# Tuning a minibinder against phosphoglycerate mutase

The starting design is a helical minibinder of 93 residues that sits against a patch of helices and loops on phosphoglycerate mutase from Metallibacterium.

Target sequence: MHELVLLRHAEARAPHGKQDDFDRVLSARGQADAGRLGVWLKQQNLRFDQVYASPSVRTRSTLASALPDHVLDAHLLPQLYLADREVLQTLLEQIPPRGRVLLLGHNPGMEQFAGALCGWLAPRALPTCGLLRLRLEAAGKASLIESWQP

Starting design: SGYFSPPERRRWARLARALVRLGPSPERRELREASKDNPELRAAARELAGGRSDDAALVKPYWAASTAAEKGDPALYERVRRILERAGRRDRR

Folding the sequences together gives this model.
């Protein structure tokens, strides 16, 4: 039995001037939301065997606030930056089939991947700092166990 | 990516802690100068100078330097690495 947890980074400030998108920081609201997610994860005793994250500033900041026990061991993978559904699918196929794995990344790839795995007929929005906990099933399918949003 | 390696991240975090323990030092001044044109690294340096020593603060120099290397500035990565290594050596004396 395997679980896949999909997490969209917390709210980031809009880009300004020539700021690189990679470097956008969390807003004050995003910082607070990531902290609340961290409290909720601890209250649920929801532990992860592996954490994979985009290396962007906003995803690293979300990791630091929501998953402080994984700051030193999370896998930061450049291909997760703005990854589309196909990149996410390829990564999932490469992850060892064990325990509970968290992917921390970006929309629209995150919500499209969730919809494809779960067979949703219409897109369901995944808000910033939104979390979807999925049970992985045969044939590359999944079902939603629970969700959290700020 | 070789620049976002967990073993190197942990090593750099230990060296950043040494920098915090030293207090005012040539290495802290050098890090401030090296970070002049890199906002992420400048923010990381300010947090360490303010005395933060939790893991989230300690990893930020590695994250910023690795980002710079991925964006085509491996010289900045190596410069920061050498500054932190000197801090580690001074802290052991």
């Amino acid at each position: 039995m395997h679980e896949l947890v999909l997490l969209r980074h917390a709210e980031a400030r809009a880009p300004h001037g020539k700021q690189d998108d990679f470097d956008r920081v969390l807003s004050a609201r995003g910082q607070a939301d990531a902290g609340r997610l961290g409290v909720w994860l601890k209250q649920q005793n929801l532990r992860f065997d592996q954490v994979y994250a985009s290396p962007s500033v906003r995803t690293r900041s979300t990791l630091a606030s929501a998953l402080p026990d994984h700051v030193l061991d999370a896998h930061l993978l450049p291909q997760l930056y703005l990854a589309d559904r196909e990149v996410l699918q390829t990564l999932l196929e490469q992850i060892p089939p064990r325990g509970r794995v968290l992917l921390l990344g970006h929309n629209p790839g995150m919500e499209q991947f969730a919809g494809a795995l779960c067979g949703w007929l219409a897109p369901r929005a995944l808000p910033t700092c939104g979390l979807l906990r999925l049970r992985l099933e045969a044939a590359g399918k999944a079902s939603l166990i629970e969700s959290w949003q700020p | 990516s070789g620049y976002f390696s967990p073993p190197e991240r942990r090593r750099w975090a230990r060296l950043a802690r040494a920098l915090v323990r030293l207090g005012p030092s040539p290495e802290r001044r050098e890090l401030r100068e090296a970070s002049k044109d890199n906002p992420e690294l400048r923010a990381a340096a300010r947090e360490l100078a303010g005395g933060r020593s939790d893991d989230a603060a300690l990893v930020k120099p590695y994250w910023a330097a690795s980002t710079a290397a991925e964006k085509g500035d491996p010289a900045l990565y190596e410069r920061v690495r050498r500054i932190l290594e000197r801090a580690g050596r001074r802290d052991r004396r």

The binder's first helix and the loop before it follow the target's loop from Val71 to Pro78. Helix 4 spans the site, from target Val71 and Leu72 across to Arg60, Phe22, Asp20 and Asp23, while helix 3 also reaches target Arg60.

All structures and outcomes here are computed predictions, and none has been checked by experiment. Each design adds one mutation to the parent, meaning the best design so far.

## Design 1: Trp63→Ala

Problem: What happens when a large aromatic side chain on helix 4 shrinks to a methyl group?

Solution: Trp63→Ala is predicted to weaken binding sharply. The tryptophan lies against target Arg60, Val71 and Leu76, and with alanine the binder has no reliable placement. A methyl probably leaves too much of this surface uncovered. The parent stays.

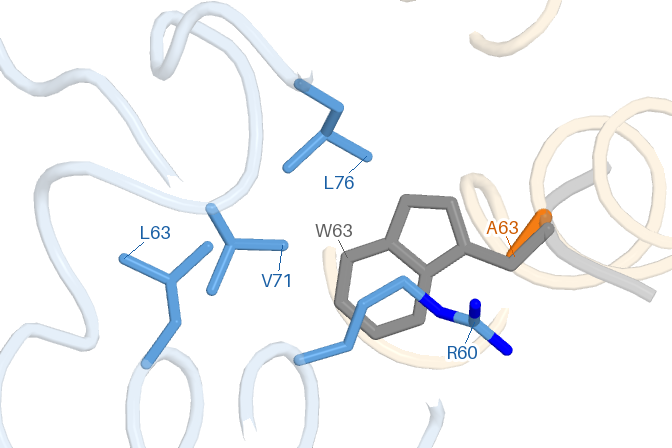
Trp63→Ala, with the old side chain in gray, the new one in orange, and target Arg60, Leu63, Val71 and Leu76 in blue. In every panel, a dashed line is a polar contact in that particular model; the text follows the consensus of the predictions, so the two can differ.

## Design 2: Glu40→Asp

Problem: What does shortening an acid on helix 3 by one carbon do?

Solution: Glu40→Asp is predicted to weaken binding greatly, so glutamate remains. It forms a salt bridge with target Arg60 while lying near the negatively charged target Asp23. The aspartate design has no convincing pose, perhaps because the shorter acid cannot reach the arginine as well.

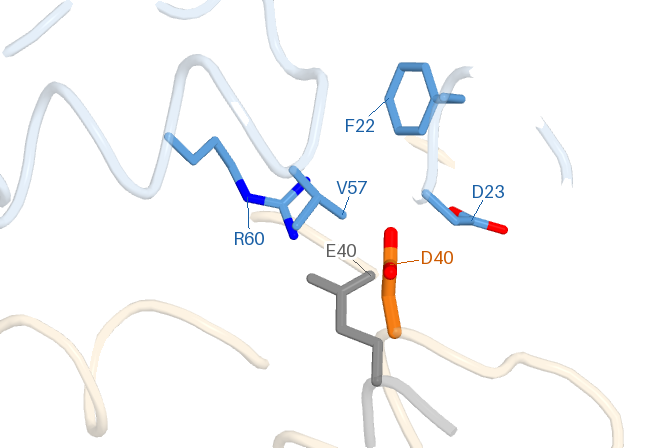
Glu40→Asp beside target Phe22, Asp23, Val57 and Arg60.

## Design 3: Val59→His

Problem: How does a polar ring compare with a small hydrophobic side chain on helix 4?

Solution: Val59→His is predicted to weaken binding severely and is dropped. Valine nestles against target Val71 and Leu72, whereas histidine leaves the binder's position uncertain. The ring is probably too bulky or too polar for these greasy neighbours.

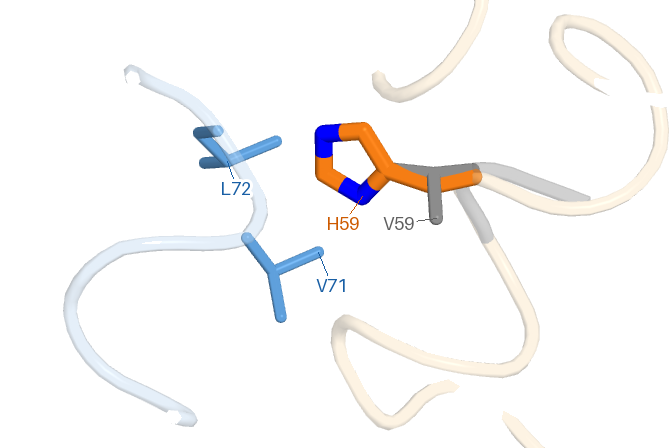
Val59→His overlaid on the parent's pose, with target Val71 and Leu72.

## Design 4: Arg9→Glu

Problem: What follows from reversing a charge on helix 1?

Solution: With Arg9→Glu, binding is predicted to weaken greatly. Arginine donates hydrogen bonds to the backbone of target Val71, Leu72 and Ala74, and also leans on Leu72. Glutamate cannot donate to backbone carbonyls, which may explain why no dependable complex emerges. The parent keeps Arg9.

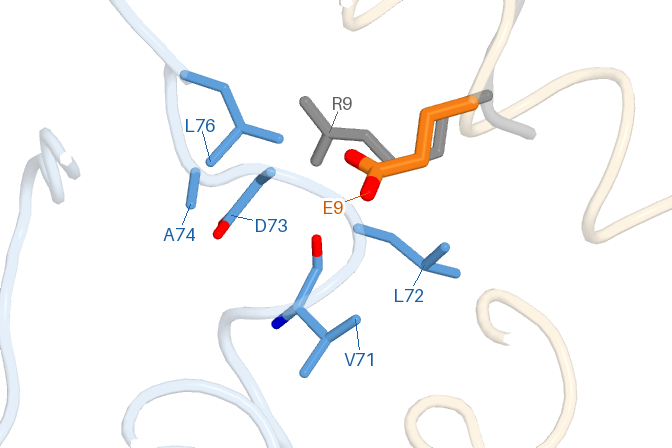
Arg9→Glu with target Val71, Leu72, Asp73, Ala74 and Leu76.

## Design 5: Ser1→Leu

Problem: What does a hydrophobic side chain do at the binder's N-terminus?

Solution: Ser1→Leu is predicted to leave binding essentially unchanged and is not carried forward. Serine rests against target Pro78, while leucine only grazes target Leu77 and Pro78. At the end of a loop, the added hydrophobic surface probably stays mostly exposed.

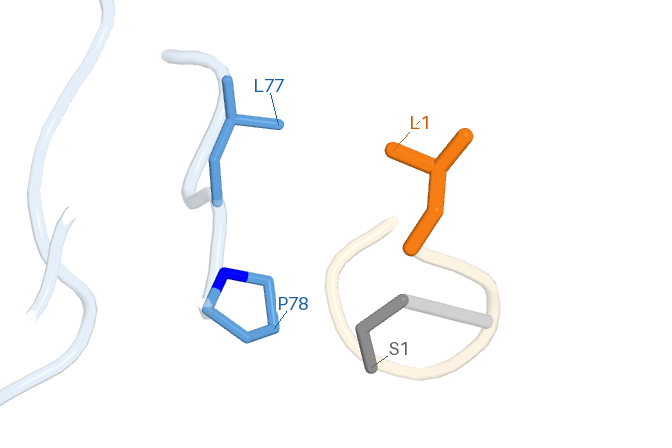
Ser1→Leu near target Leu77 and Pro78.

## Design 6: Trp63→Gln

Problem: How does a flexible amide compare with the tryptophan on helix 4?

Solution: Trp63→Gln is predicted to weaken binding drastically, and the parent stands. Without the ring over target Arg60, Val71 and Leu76, the binder finds no settled position. Glutamine is longer than alanine, but it apparently lacks the broad, flat face this patch suits.

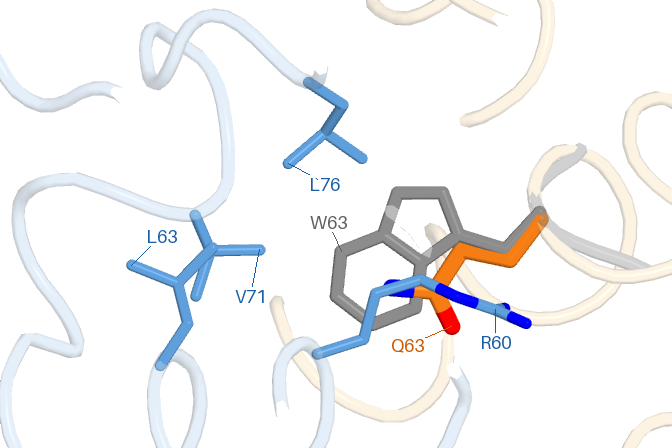
Trp63→Gln overlaid on the parent's pose, with target Arg60, Leu63, Val71 and Leu76.

## Design 7: Ser66→Ala

Problem: What comes of removing a hydroxyl from helix 4?

Solution: Ser66→Ala is predicted to strengthen binding, and this design becomes the parent. Neither residue makes a consistent contact with the target, so contacts do not explain the gain. Alanine favors helices more than serine does and might steady the segment carrying binder Trp63 and Thr67.

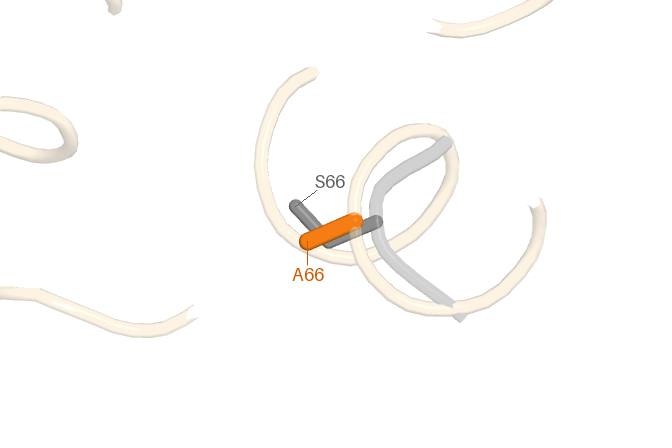
Ser66→Ala, with no target residue near enough to show.

## Design 8: Arg10→Leu

Problem: What happens when a long, charged side chain on helix 1 becomes a branched hydrocarbon?

Solution: Arg10→Leu is predicted to weaken binding, so arginine stays. It lies along target Leu72 and Asp73, whereas leucine merely brushes Leu72. Arginine's reach, and possibly its positive charge beside the aspartate, seem to fit this spot better.

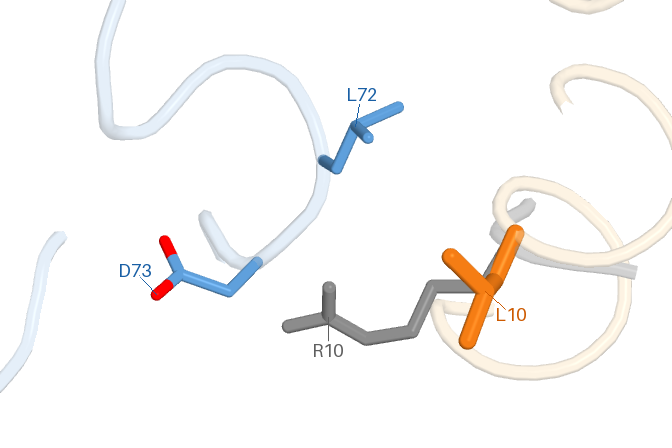
Arg10→Leu with target Leu72 and Asp73.

## Design 9: Glu70→Lys

Problem: How does the design respond to swapping an acid for a base on helix 4?

Solution: Glu70→Lys is predicted to weaken binding and is set aside. The contacts offer no explanation, since neither side chain holds on to the target. A changed charge balance around binder Lys71, which pairs with target Asp20 and Asp23, is one possibility.

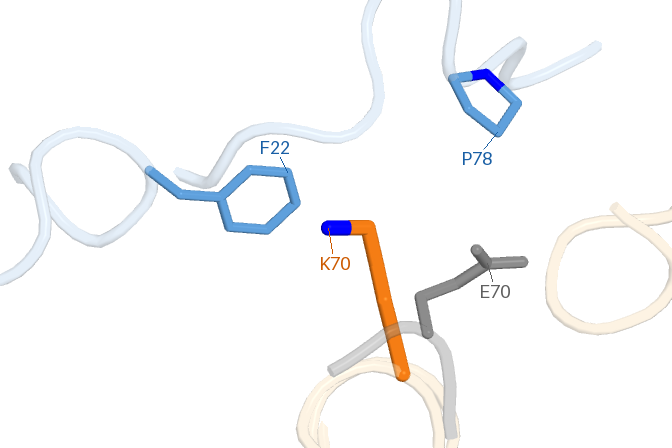
Glu70→Lys with target Phe22 and Pro78.

## Design 10: Pro6→Ile

Problem: What does replacing a proline early in helix 1 with isoleucine do?

Solution: Pro6→Ile is predicted to strengthen binding greatly and joins Ser66→Ala in the parent. Proline only skims the target from Leu72 to His75, while isoleucine settles against Asp73 and His75. Binder Arg10 also gains a hydrogen bond to the backbone of target Leu72, suggesting that the larger side chain helps seat the helix along the loop.

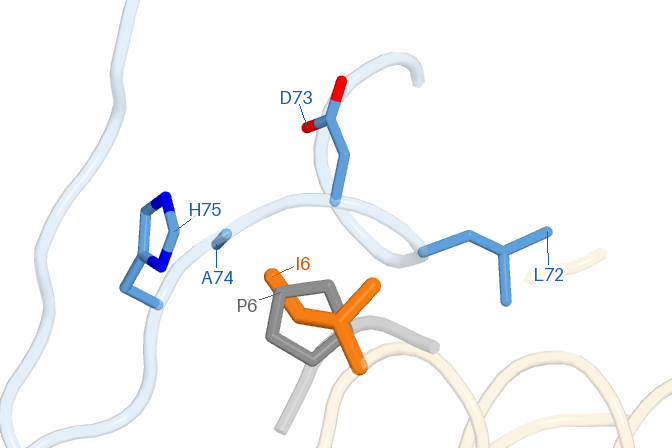
Pro6→Ile beside target Leu72, Asp73, Ala74 and His75.

## Design 11: Arg9→Met

Problem: What if binder position 9 stays long but becomes nonpolar?

Solution: Arg9→Met is predicted to weaken binding sharply, leaving the parent as it is. Here arginine hydrogen-bonds to the backbone of target Val71 and Ala74. Methionine cannot make those bonds, and its design has no trustworthy pose. Length alone appears to be a poor substitute for the guanidinium group.

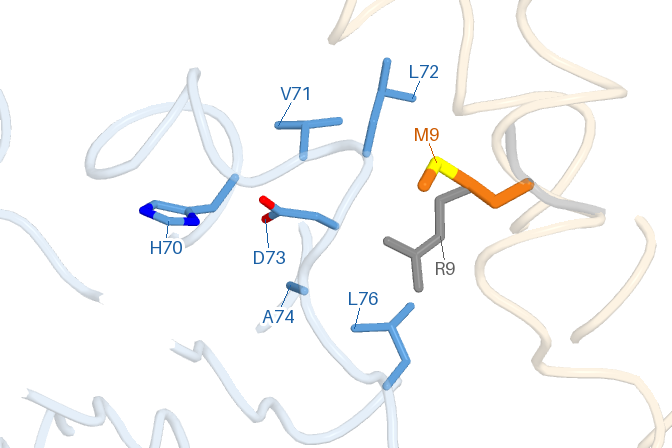
Arg9→Met overlaid on the parent's pose, with target His70 through Ala74 and Leu76.

## Design 12: Thr67→Tyr

Problem: What is the effect of trading a small hydroxyl-bearing residue on helix 4 for an aromatic one?

Solution: Binding is predicted to weaken severely with Thr67→Tyr, so threonine is retained. It touches target Phe22 and hydrogen-bonds to target Arg60. With tyrosine the complex is poorly defined, probably because the ring crowds the site and carries its hydroxyl too far out.

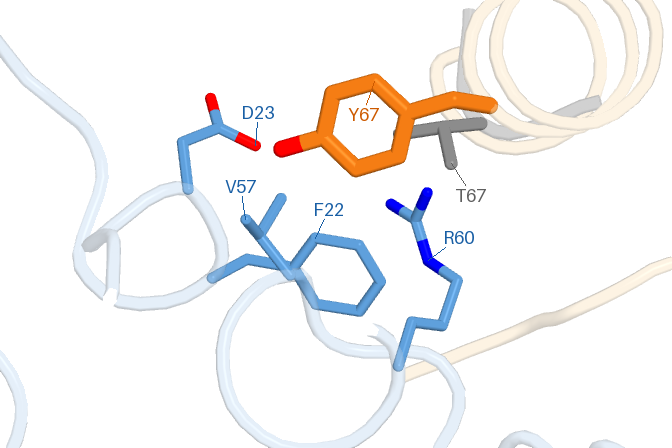
Thr67→Tyr overlaid on the parent's pose, with target Phe22, Asp23, Val57 and Arg60.

## Design 13: Trp63→Tyr

Problem: How does a different aromatic ring fare at binder position 63?

Solution: Trp63→Tyr is predicted to leave binding about the same, and the parent keeps tryptophan. Tyrosine still covers target Arg60 and Leu76 but gives up target Leu63 and Val71, while binder Asp55 picks up a contact with Val71. Set beside alanine and glutamine, this suggests that an aromatic face is the main requirement.

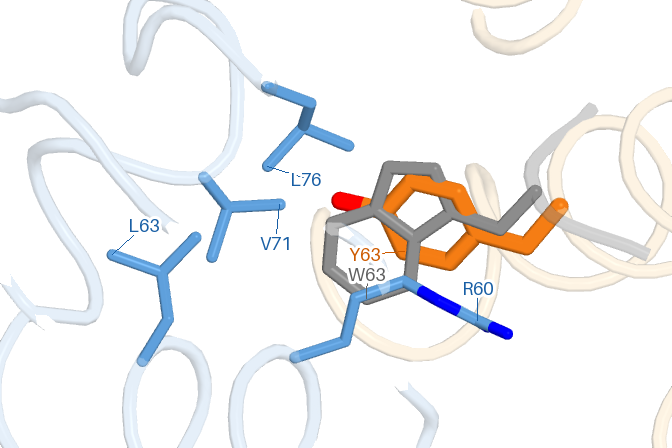
Trp63→Tyr with target Arg60, Leu63, Val71 and Leu76.

## Design 14: Phe4→Asp

Problem: What happens when an aromatic residue in the binder's opening loop becomes a small acid?

Solution: Phe4→Asp is predicted to strengthen binding and is added to the parent. Phenylalanine sits against target Pro55 and Leu76. Aspartate lets go of Pro55, stays against Leu76 and adds a hydrogen bond to that leucine's backbone. This directional bond plausibly outweighs the lost hydrophobic contact.

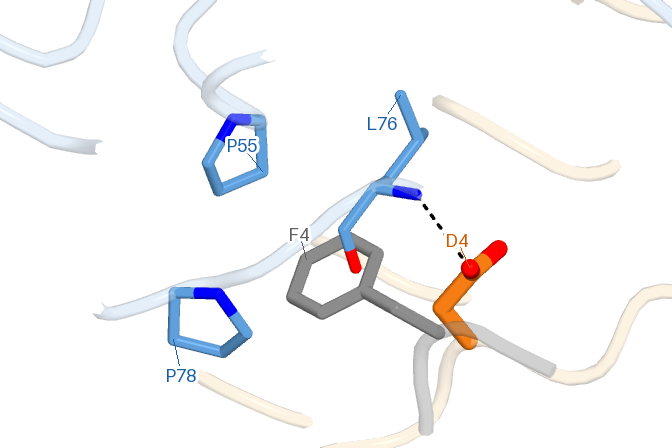
Phe4→Asp near target Pro55, Leu76 and Pro78.

## Design 15: Arg9→Met

Problem: How does methionine at position 9 behave now that the parent carries Asp4?

Solution: Arg9→Met is again predicted to weaken binding, though less severely, and is not kept. Methionine preserves the contact with target Leu72 but loses the hydrogen bonds to the Val71 and Ala74 backbone. Elsewhere, binder Tyr3 comes to rest on target Pro55 and Leu76, and binder Trp63 loses touch with target Ala64. Only Phe4→Asp separates this design from design 11, so the aspartate may help hold the binder in place.

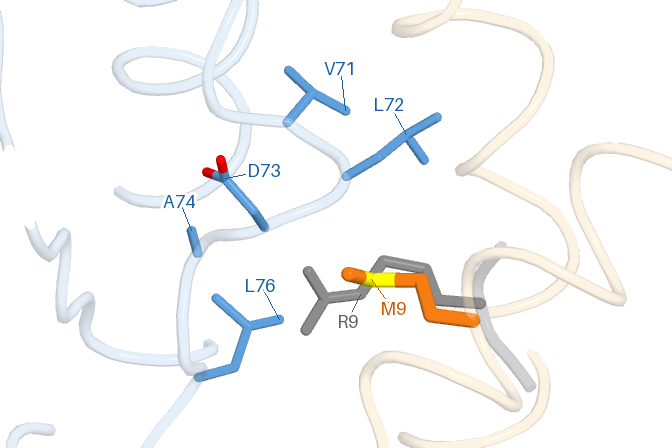
Arg9→Met with target Val71, Leu72, Asp73, Ala74 and Leu76.

## Design 16: Trp63→Gln

Problem: What does glutamine at position 63 do in a parent with Asp4, Ile6 and Ala66?

Solution: Once more, Trp63→Gln is predicted to weaken binding greatly, and tryptophan stays. Its ring now spans target Arg60, Leu63, Ala64, Val71 and Leu76, and the glutamine design cannot be placed with any certainty. The gains elsewhere do not seem to make up for losing the aromatic face.

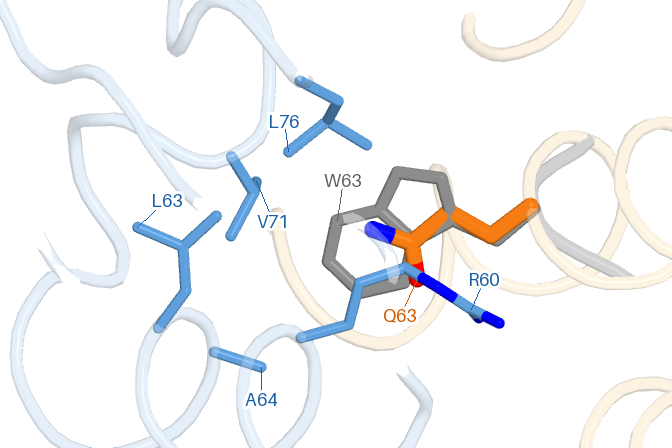
Trp63→Gln overlaid on the parent's pose, with target Arg60, Leu63, Ala64, Val71 and Leu76.

## Design 17: Ala56→Ile

Problem: What results from enlarging a small hydrophobic residue on helix 4?

Solution: Ala56→Ile is predicted to weaken binding sharply and is discarded. Alanine lightly touches target Ala64 and Val71. With isoleucine the binder shifts, and the new side chain finds no lasting contact. Binder Arg10 loses its hydrogen bond to the target Leu72 backbone, binder Val59 leaves target Val71, and binder Trp63 leaves target Leu63. There is probably too little room for the extra bulk.

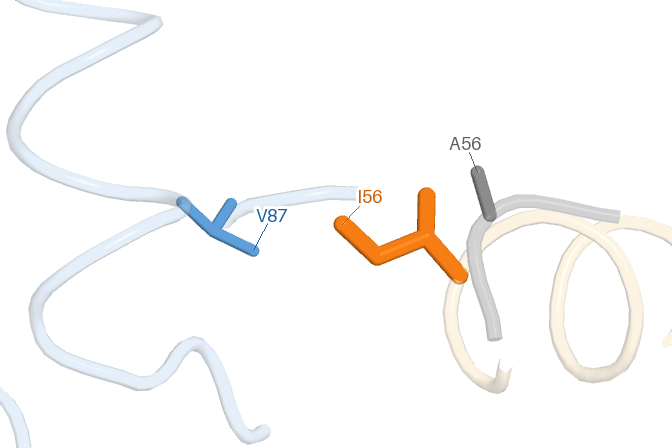
Ala56→Ile with the parent overlaid on the new pose, showing target Val87.

## What this target wants from a binder

The best design combines Phe4→Asp, Pro6→Ile and Ser66→Ala. Its interface is modelled with confidence, and it is predicted to bind much more strongly than the starting design.

Final design: SGYDSIPERRRWARLARALVRLGPSPERRELREASKDNPELRAAARELAGGRSDDAALVKPYWAAATAAEKGDPALYERVRRILERAGRRDRR

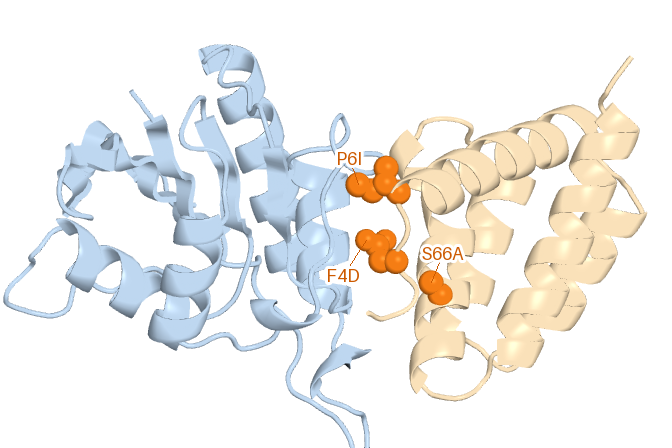
The final complex, with the target in pale blue, the binder in pale orange and the mutated side chains as orange spheres.

Along the target's loop from Val71 to Leu76, the predictions favor side chains that hydrogen-bond to the backbone: binder Asp4 as an acceptor, and Arg9 and Arg10 as donors. Hydrophobic packing accompanies them, with binder Ile6 against target Asp73 and His75, and a compact Val59 against target Val71 and Leu72.

Around target Arg60, they favor an aromatic ring at binder position 63, either tryptophan or tyrosine, along with glutamate's full reach at 40 and a small, hydrogen-bonding threonine at 67. Binder Lys71 adds salt bridges to target Asp20 and Asp23, though no mutation tests them. Outside the direct contacts, alanine is preferred to serine at 66, and glutamate to lysine at 70.

The predictions argue against removing either arginine at 9 or 10, shortening the acid at 40, giving up the ring at 63, or adding bulk at 56, 59 or 67.